The starting design is an 83-residue minibinder that lies against a largely helical face of a bacterial DUF86 domain-containing protein. Every structure and outcome here is computed, and none has been confirmed by experiment.

Target: MYDTAVLIDRLTSALEALERIPRRFAGIESPDDFHAGNDGIDRMDAICMILIAVGEEFKQIDRKTGGNLLERYPNVEWQGVKGVRNVLAHGYFDVDVEELYSICKNDIPVLIETVKTMVKDLKDGTAP

Starting binder: SYENYSPEEIEKLLEVAKLAKEHPEKFEKFMDPEDFKDLLKQIKKFLDEYENDPNFSLEEYFKKFPSFRYQLKHLLKKYKESQ

Folding the sequences together gives this model.
Amino acid sequence: MYDTAVLIDRLTSALEALERIPRRFAGIESPDDFHAGNDGIDRMDAICMILIAVGEEFKQIDRKTGGNLLERYPNVEWQGVKGVRNVLAHGYFDVDVEELYSICKNDIPVLIETVKTMVKDLKDGTAP
Amino acid sequence: SYENYSPEEIEKLLEVAKLAKEHPEKFEKFMDPEDFKDLLKQIKKFLDEYENDPNFSLEEYFKKFPSFRYQLKHLLKKYKESQ
Repeated sequence: MYDTAVLIDRLTSALEALERIPRRFAGIESPDDFHAGNDGIDRMDAICMILIAVGEEFKQIDRKTGGNLLERYPNVEWQGVKGVRNVLAHGYFDVDVEELYSICKNDIPVLIETVKTMVKDLKDGTAP
Repeated sequence: SYENYSPEEIEKLLEVAKLAKEHPEKFEKFMDPEDFKDLLKQIKKFLDEYENDPNFSLEEYFKKFPSFRYQLKHLLKKYKESQ
């Protein structure tokens, strides 16, 4: 079990990493933009690396909280946050940019706001 | 793209979900064990909703859960490669 201060630190670190995604996604107007020259490829690589790291971080957080923290925030597909790490880590040469685009566009904003709420709730003493 | 999944693609994702539920031993080697266990739990919930909810839409479910559909695409690809 993490103590609350360690948990807040880990969630804050994950949040800082997640917040780098919108900056790298800015200007990506379609999935094919991830393949558009070195700039597109650099953005794709950075986003994939962040998603892999964040997925692993949330696996550890889920283990250390006994599954009791993440389940309190059902607006996020937590199985997806943790599990997509496998697809990206093991399929780097075959990244599906349609799916990556959808994740960046539709899921990441919700995840960022949810993690902000988690940190706030922990600081307010309302989380486990 | 994600908004216009073909009927054939949707059918293939449904079939790999059914196969993974029925024969998990054929798929567990394609992911870390913990991640596969979690995916299988969501597969079972997905199939239960598909079979028992008359208002269930495969298209809307996959639109709502892109990480789940991406993981199913991954299983399908790995399964085909292993054949």

The binder's helix 3 and the loop before it bring acidic side chains to the target's K59, R63, K82 and R85. Its helix 5 reaches the target's acidic D94, D96 and E99 with basic side chains, and sets Y70 against the target's V84 and V87. Each variant is built on the best design so far and compared with it.

Does S67D+R69K hurt or help binding?

Prediction: It hurts badly. The binder's S67 rests on the target's G80, while R69 forms a salt bridge with target E99 and a hydrogen bond with S102. The variant cannot be placed reliably. Aspartate may sit poorly so near the target's acidic E77, but either substitution could be responsible.

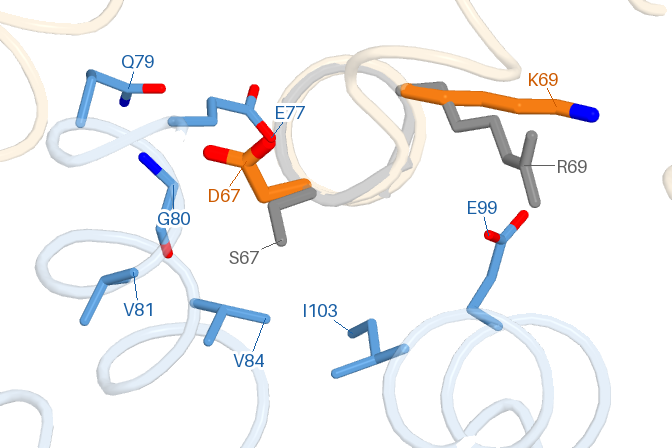
S67D+R69K laid onto the earlier pose near target E77, G80 and E99, with old side chains gray, new ones orange and target residues blue. Throughout, dashed lines are the polar contacts of just the one model drawn; the text counts only contacts that most of the models share.

What does K73N do to binding?

Prediction: Binding becomes weaker. The binder's K73, on helix 5, pairs with the target's D96 and E99. Asparagine is shorter and neutral, so it probably cannot replace those salt bridges, though no dependable pose emerges to check this.

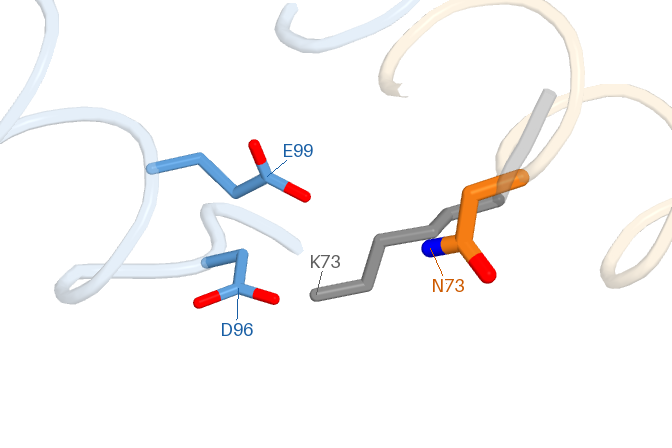
K73N beside target D96 and E99.

How does the Y5V variant bind?

Prediction: About as well as before. Y5, in an early binder loop, hydrogen-bonds to the target's E99. Valine makes no lasting contact, which suggests the bond is dispensable.

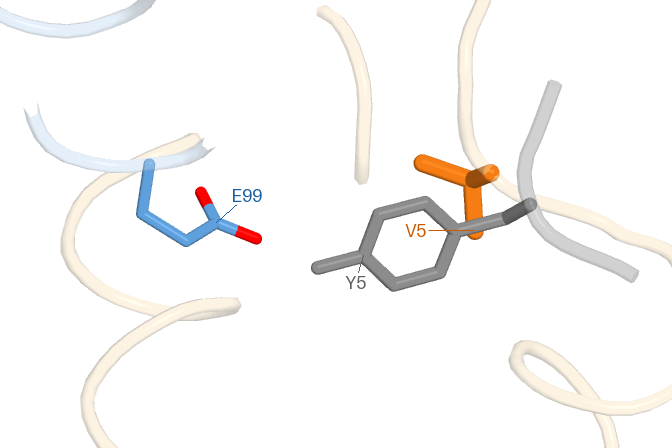
Y5V with target E99.

Is binding impaired by D38E+Y70F?

Prediction: Yes, severely. The binder's D38, on helix 3, forms a salt bridge with target K82, and Y70 hydrogen-bonds to the backbone of target D96. The variant lengthens the acid and removes the tyrosine's hydroxyl. Its placement is uncertain, and the two effects cannot be separated.

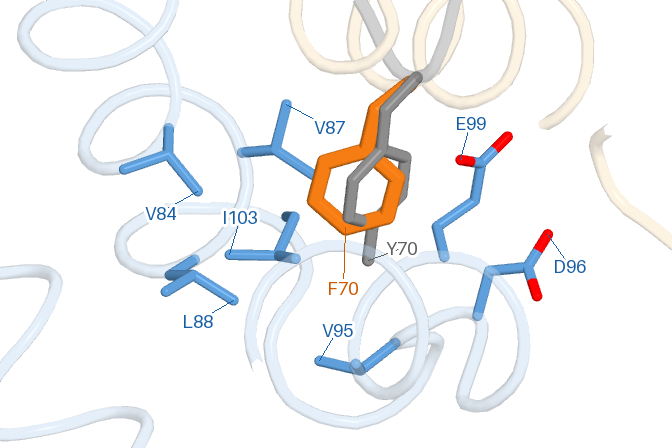
Y70F among target V84, V87, D96 and E99.

Does S1Q+K73R help or hurt?

Prediction: It hurts greatly, leaving no trustworthy pose. The binder's terminal S1 has no steady contact, so suspicion falls on position 73. Arginine keeps the charge, but its broader tip may fit poorly between the target's D96 and E99. The pairing leaves that unproven.

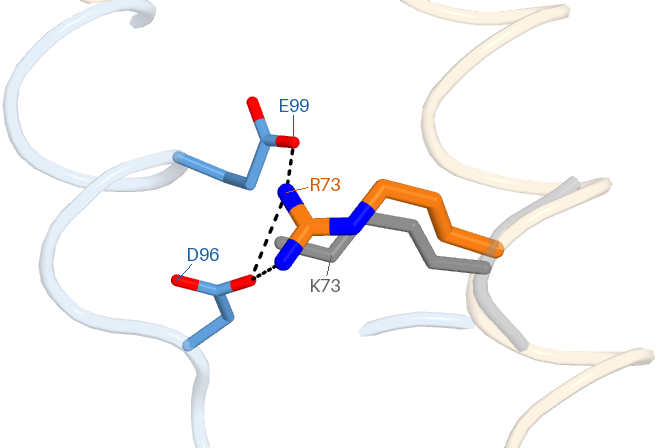
K73R beside target D96 and E99.

What consequence does F65H have?

Prediction: Binding weakens. F65, in the binder loop before helix 5, packs against target E77. Histidine keeps that contact and adds a hydrogen bond, but farther away the binder's E34 loses its salt bridge to target R63, amid other rearrangements. The local contacts do not explain the decline.

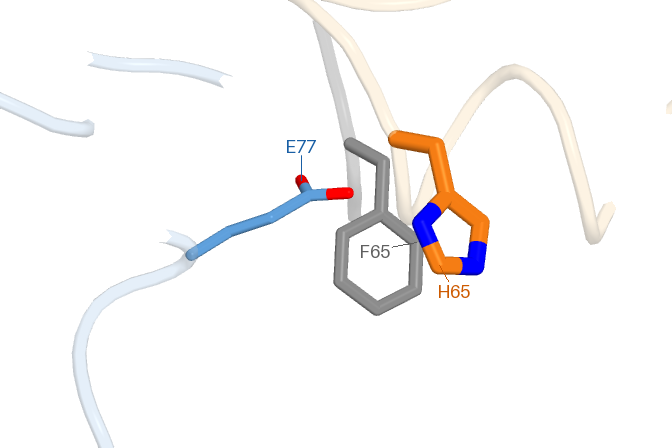
F65H next to target E77.

How does Y5R+D35L fare?

Prediction: Binding is reduced. The binder's R5 turns a hydrogen bond with target E99 into a salt bridge. On helix 3, however, D35 gives up salt bridges to target K59 and R85 and a hydrogen bond to N86, and leucine only packs against K82, G83 and N86. Losing an acid in this basic patch is the likelier cost.

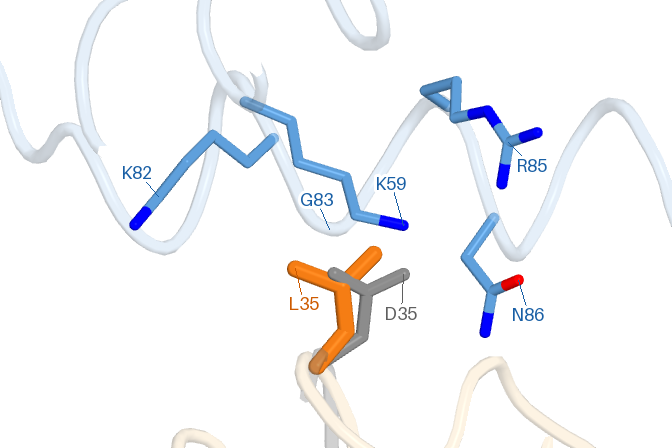
D35L among target K59, K82, G83, R85 and N86.

Does M31G+L39S impair binding?

Prediction: Yes, it does. The binder's loop residue M31 leans on target N86, and L39 of helix 3 on target Q79. Smaller replacements could weaken this packing or loosen the binder's own fold, but the pose is too uncertain to say.

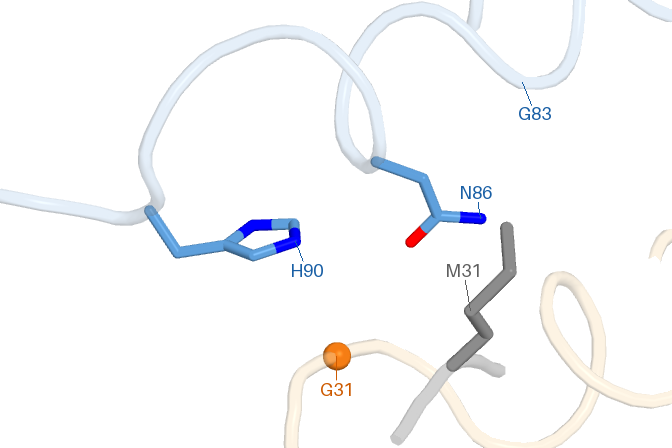
M31G near target G83, N86 and H90.

Does R69M hurt or help?

Prediction: Neither. Methionine abandons the links that binder R69 makes to target E99 and S102, while nearby binder S67 gains hydrogen bonds to target E77. Those may compensate. Since the arginine is replaceable, S67D becomes the stronger suspect in S67D+R69K.

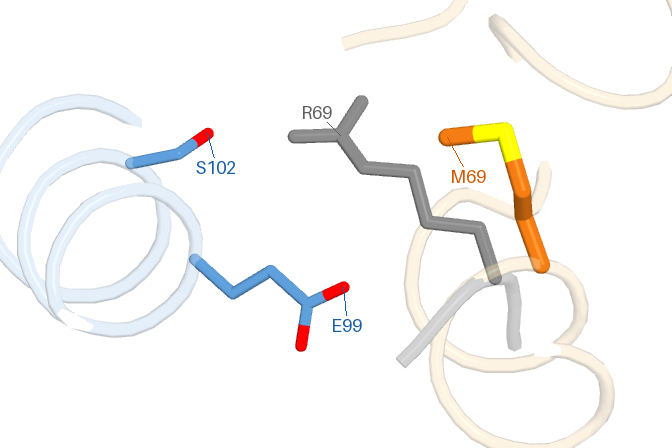
R69M with target E99 and S102.

What happens to binding with Y70R?

Prediction: It becomes much stronger, and this variant is now the best design so far. The binder's tyrosine packs on target V84, V87, D96 and E99 and bonds to the D96 backbone. Arginine packs along V87, E99 and I103, forms salt bridges with E99 and D107, and hydrogen-bonds to S102. A long stem with a charged tip appears well suited to a hydrophobic patch bordered by acids, even though binder Y5 and D32 lose some polar contacts.

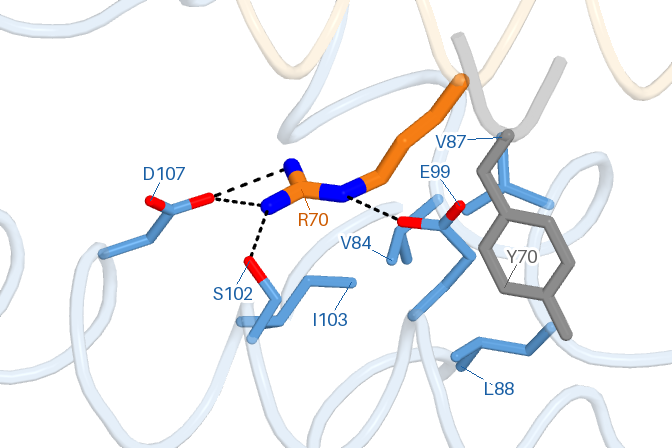
Y70R among target V87, E99, S102, I103 and D107.

How does S67G+H74A affect binding?

Prediction: Binding is enhanced, and both substitutions join R70 in the best design so far. Binder G67 keeps serine's backbone hydrogen bond to target E77 without the side-chain packing. H74, which by now bonds to the backbone of target N86, becomes an alanine that only grazes N86 and V87. Less bulk may let helix 5 settle more comfortably, though neither change can be credited alone.

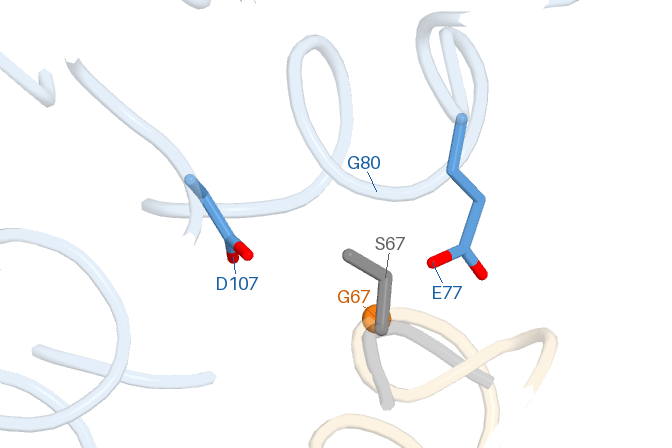
S67G near target E77, G80 and D107.

Is binding impaired by A74L?

Prediction: Yes, sharply. Leucine at binder position 74 packs against target N86 and H90, making more contact than alanine does. The earlier histidine shows that a larger residue can fit, so leucine's branched, nonpolar shape may be what suits this polar spot poorly.

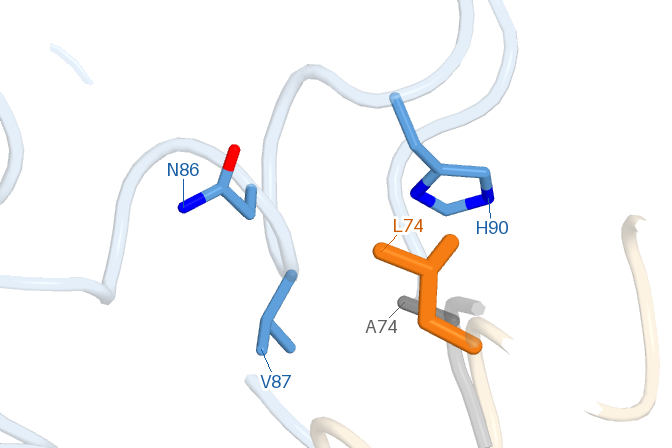
A74L beside target N86, V87 and H90.

Does K77R help or hurt?

Prediction: Neither. On the binder's helix 5, both lysine and arginine pack on target H90 and form a salt bridge with D94. Either positive side chain seems to serve, and K77 stays.

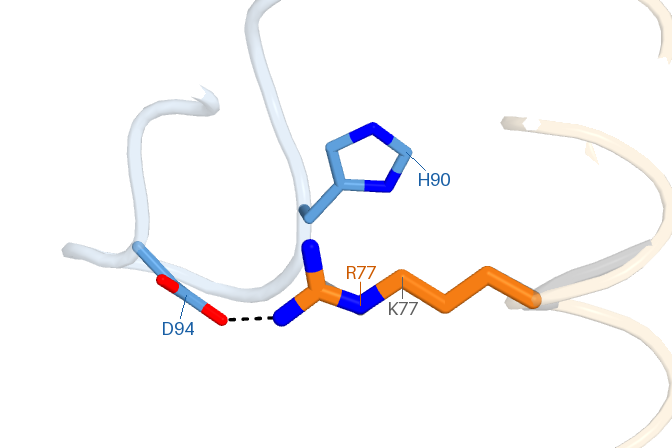
K77R with target H90 and D94.

What is the consequence of F65D+E81Q?

Prediction: Binding becomes far weaker. Binder D65 puts a negative charge next to target E77, and the neighboring F68 loses its backbone hydrogen bond to that residue. Binder Q81 gains a bond to the backbone of target H90, which E81 only brushes. Repulsion at position 65 is the more plausible cause.

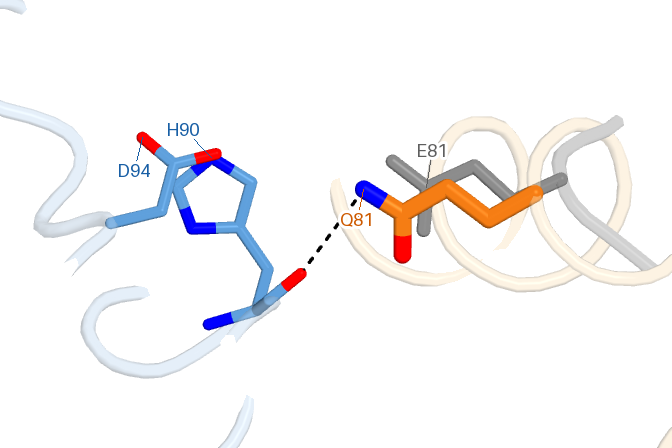
E81Q near target H90 and D94.

How does the K78Q variant bind?

Prediction: Binding is essentially unaltered. The binder's K78, late in helix 5, lies against target H90. Glutamine keeps that packing and adds a hydrogen bond, with no evident benefit.

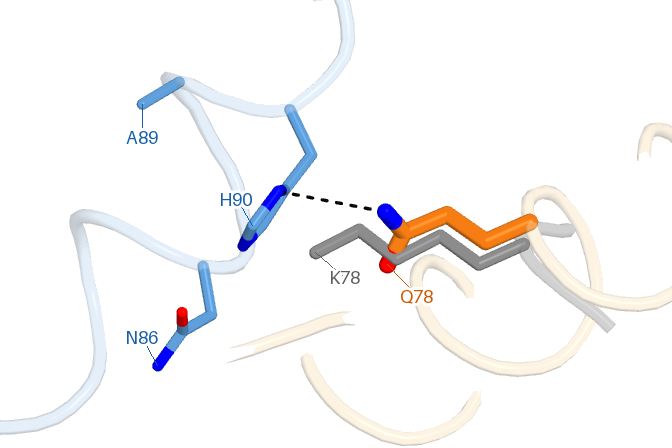
K78Q near target N86, A89 and H90.

Does Y2W+K78L impair binding?

Prediction: No, it is preserved. Binder position 2 makes no steady contact as tyrosine or tryptophan, and L78 packs on target H90 as lysine does. Position 78 apparently needs no charge.

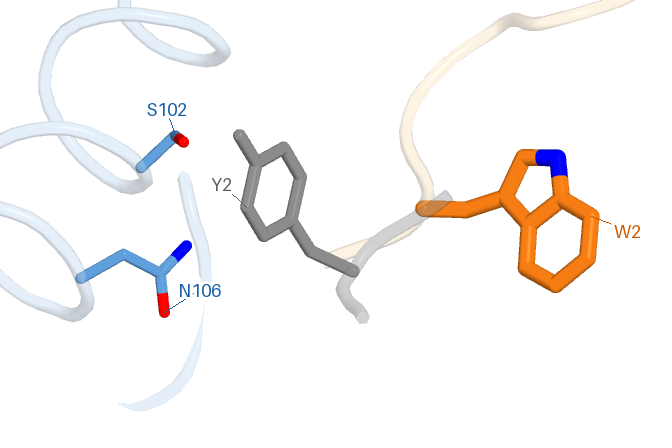
Y2W with target S102 and N106.

Does Y2F+F65K hurt or help?

Prediction: Neither. Binder position 2 again stays clear of the target, and K65 scarcely reaches target E77. The ring at 65 therefore looks optional, although its replacement matters, given the variants carrying histidine and aspartate.

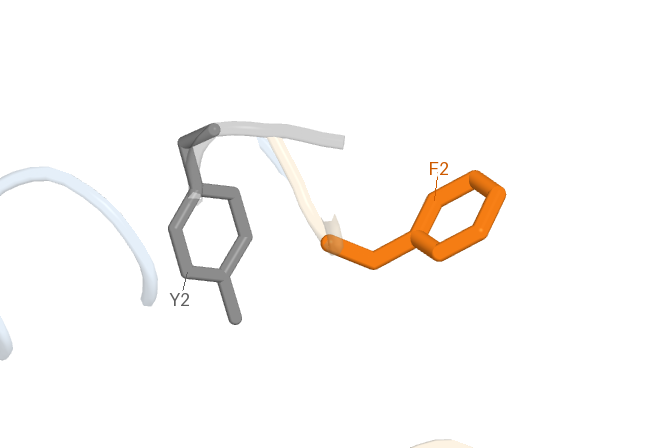
Y2F with the old binder laid onto the new pose and no target residue close enough to draw.

What does K78R do to binding?

Prediction: It leaves binding about the same. Arginine at binder position 78 extends the packing from target H90 to N86 and hydrogen-bonds to both. Extra bonds at this edge seem to add little, perhaps because water satisfies these groups just as well.

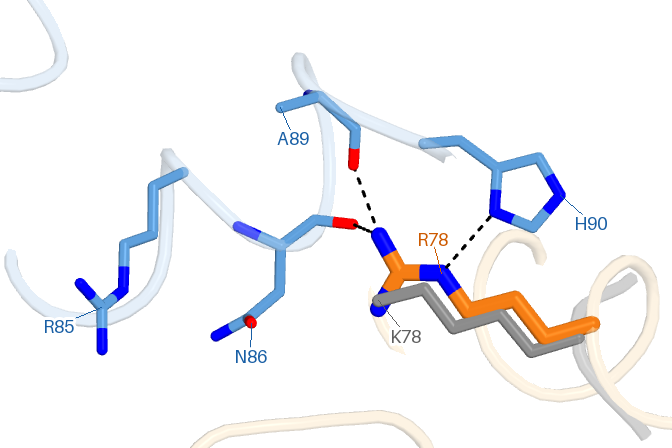
K78R near target R85, N86, A89 and H90.

How does R70L fare?

Prediction: Binding is greatly reduced. Binder L70 still packs on target V87 and E99, but loses the salt bridges to E99 and D107, the hydrogen bond to S102 and the contact with I103. This suggests that arginine's reach and charged tip provide what hydrophobic packing alone cannot.

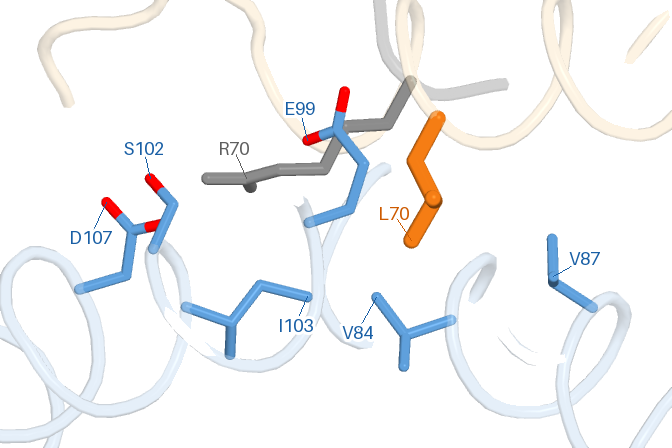
R70L among target V87, E99, S102, I103 and D107.

The best design overall carries S67G+H74A+Y70R. It has a confidently modelled interface and is predicted to bind far better than the start.

Final binder: SYENYSPEEIEKLLEVAKLAKEHPEKFEKFMDPEDFKDLLKQIKKFLDEYENDPNFSLEEYFKKFPGFRRQLKALLKKYKESQ

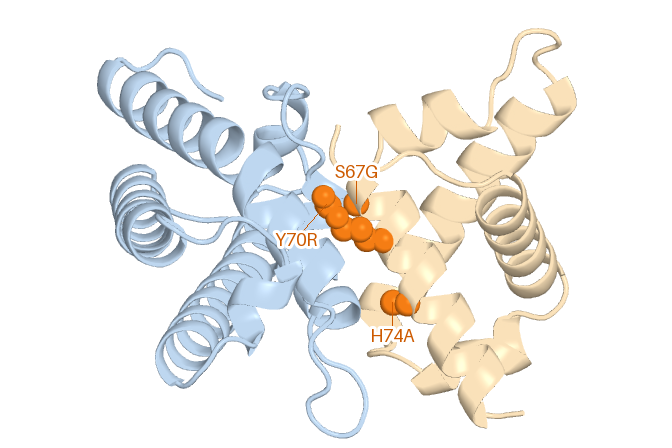
The final complex, with the target pale blue, the binder pale orange and side chains that differ from the start as orange spheres.

Against this target, the predictions favor an interface centered on the binder's helix 5. Position 70 does best as arginine, lying along target V87 and I103 and reaching E99, S102 and D107. Binder position 73 favors lysine for target D96 and E99, while 77 accepts lysine or arginine for target D94. Glycine at 67 and alanine at 74 work well together, with the binder backbone at 67 and 68 bonding to target E77. On helix 3, the models retain the acids E34 and D35 facing target R63 and K59.

Binder positions 2 and 78 look permissive, and 5 and 69 tolerate losing their polar contacts in the starting design. The predictions argue against leucine at 70 or 74, asparagine at 73 and histidine at 65. More tentatively, because the evidence comes from paired substitutions, they discourage acids at binder positions 65 and 67 near target E77, removing the charge at 35, and shrinking 31 and 39 together.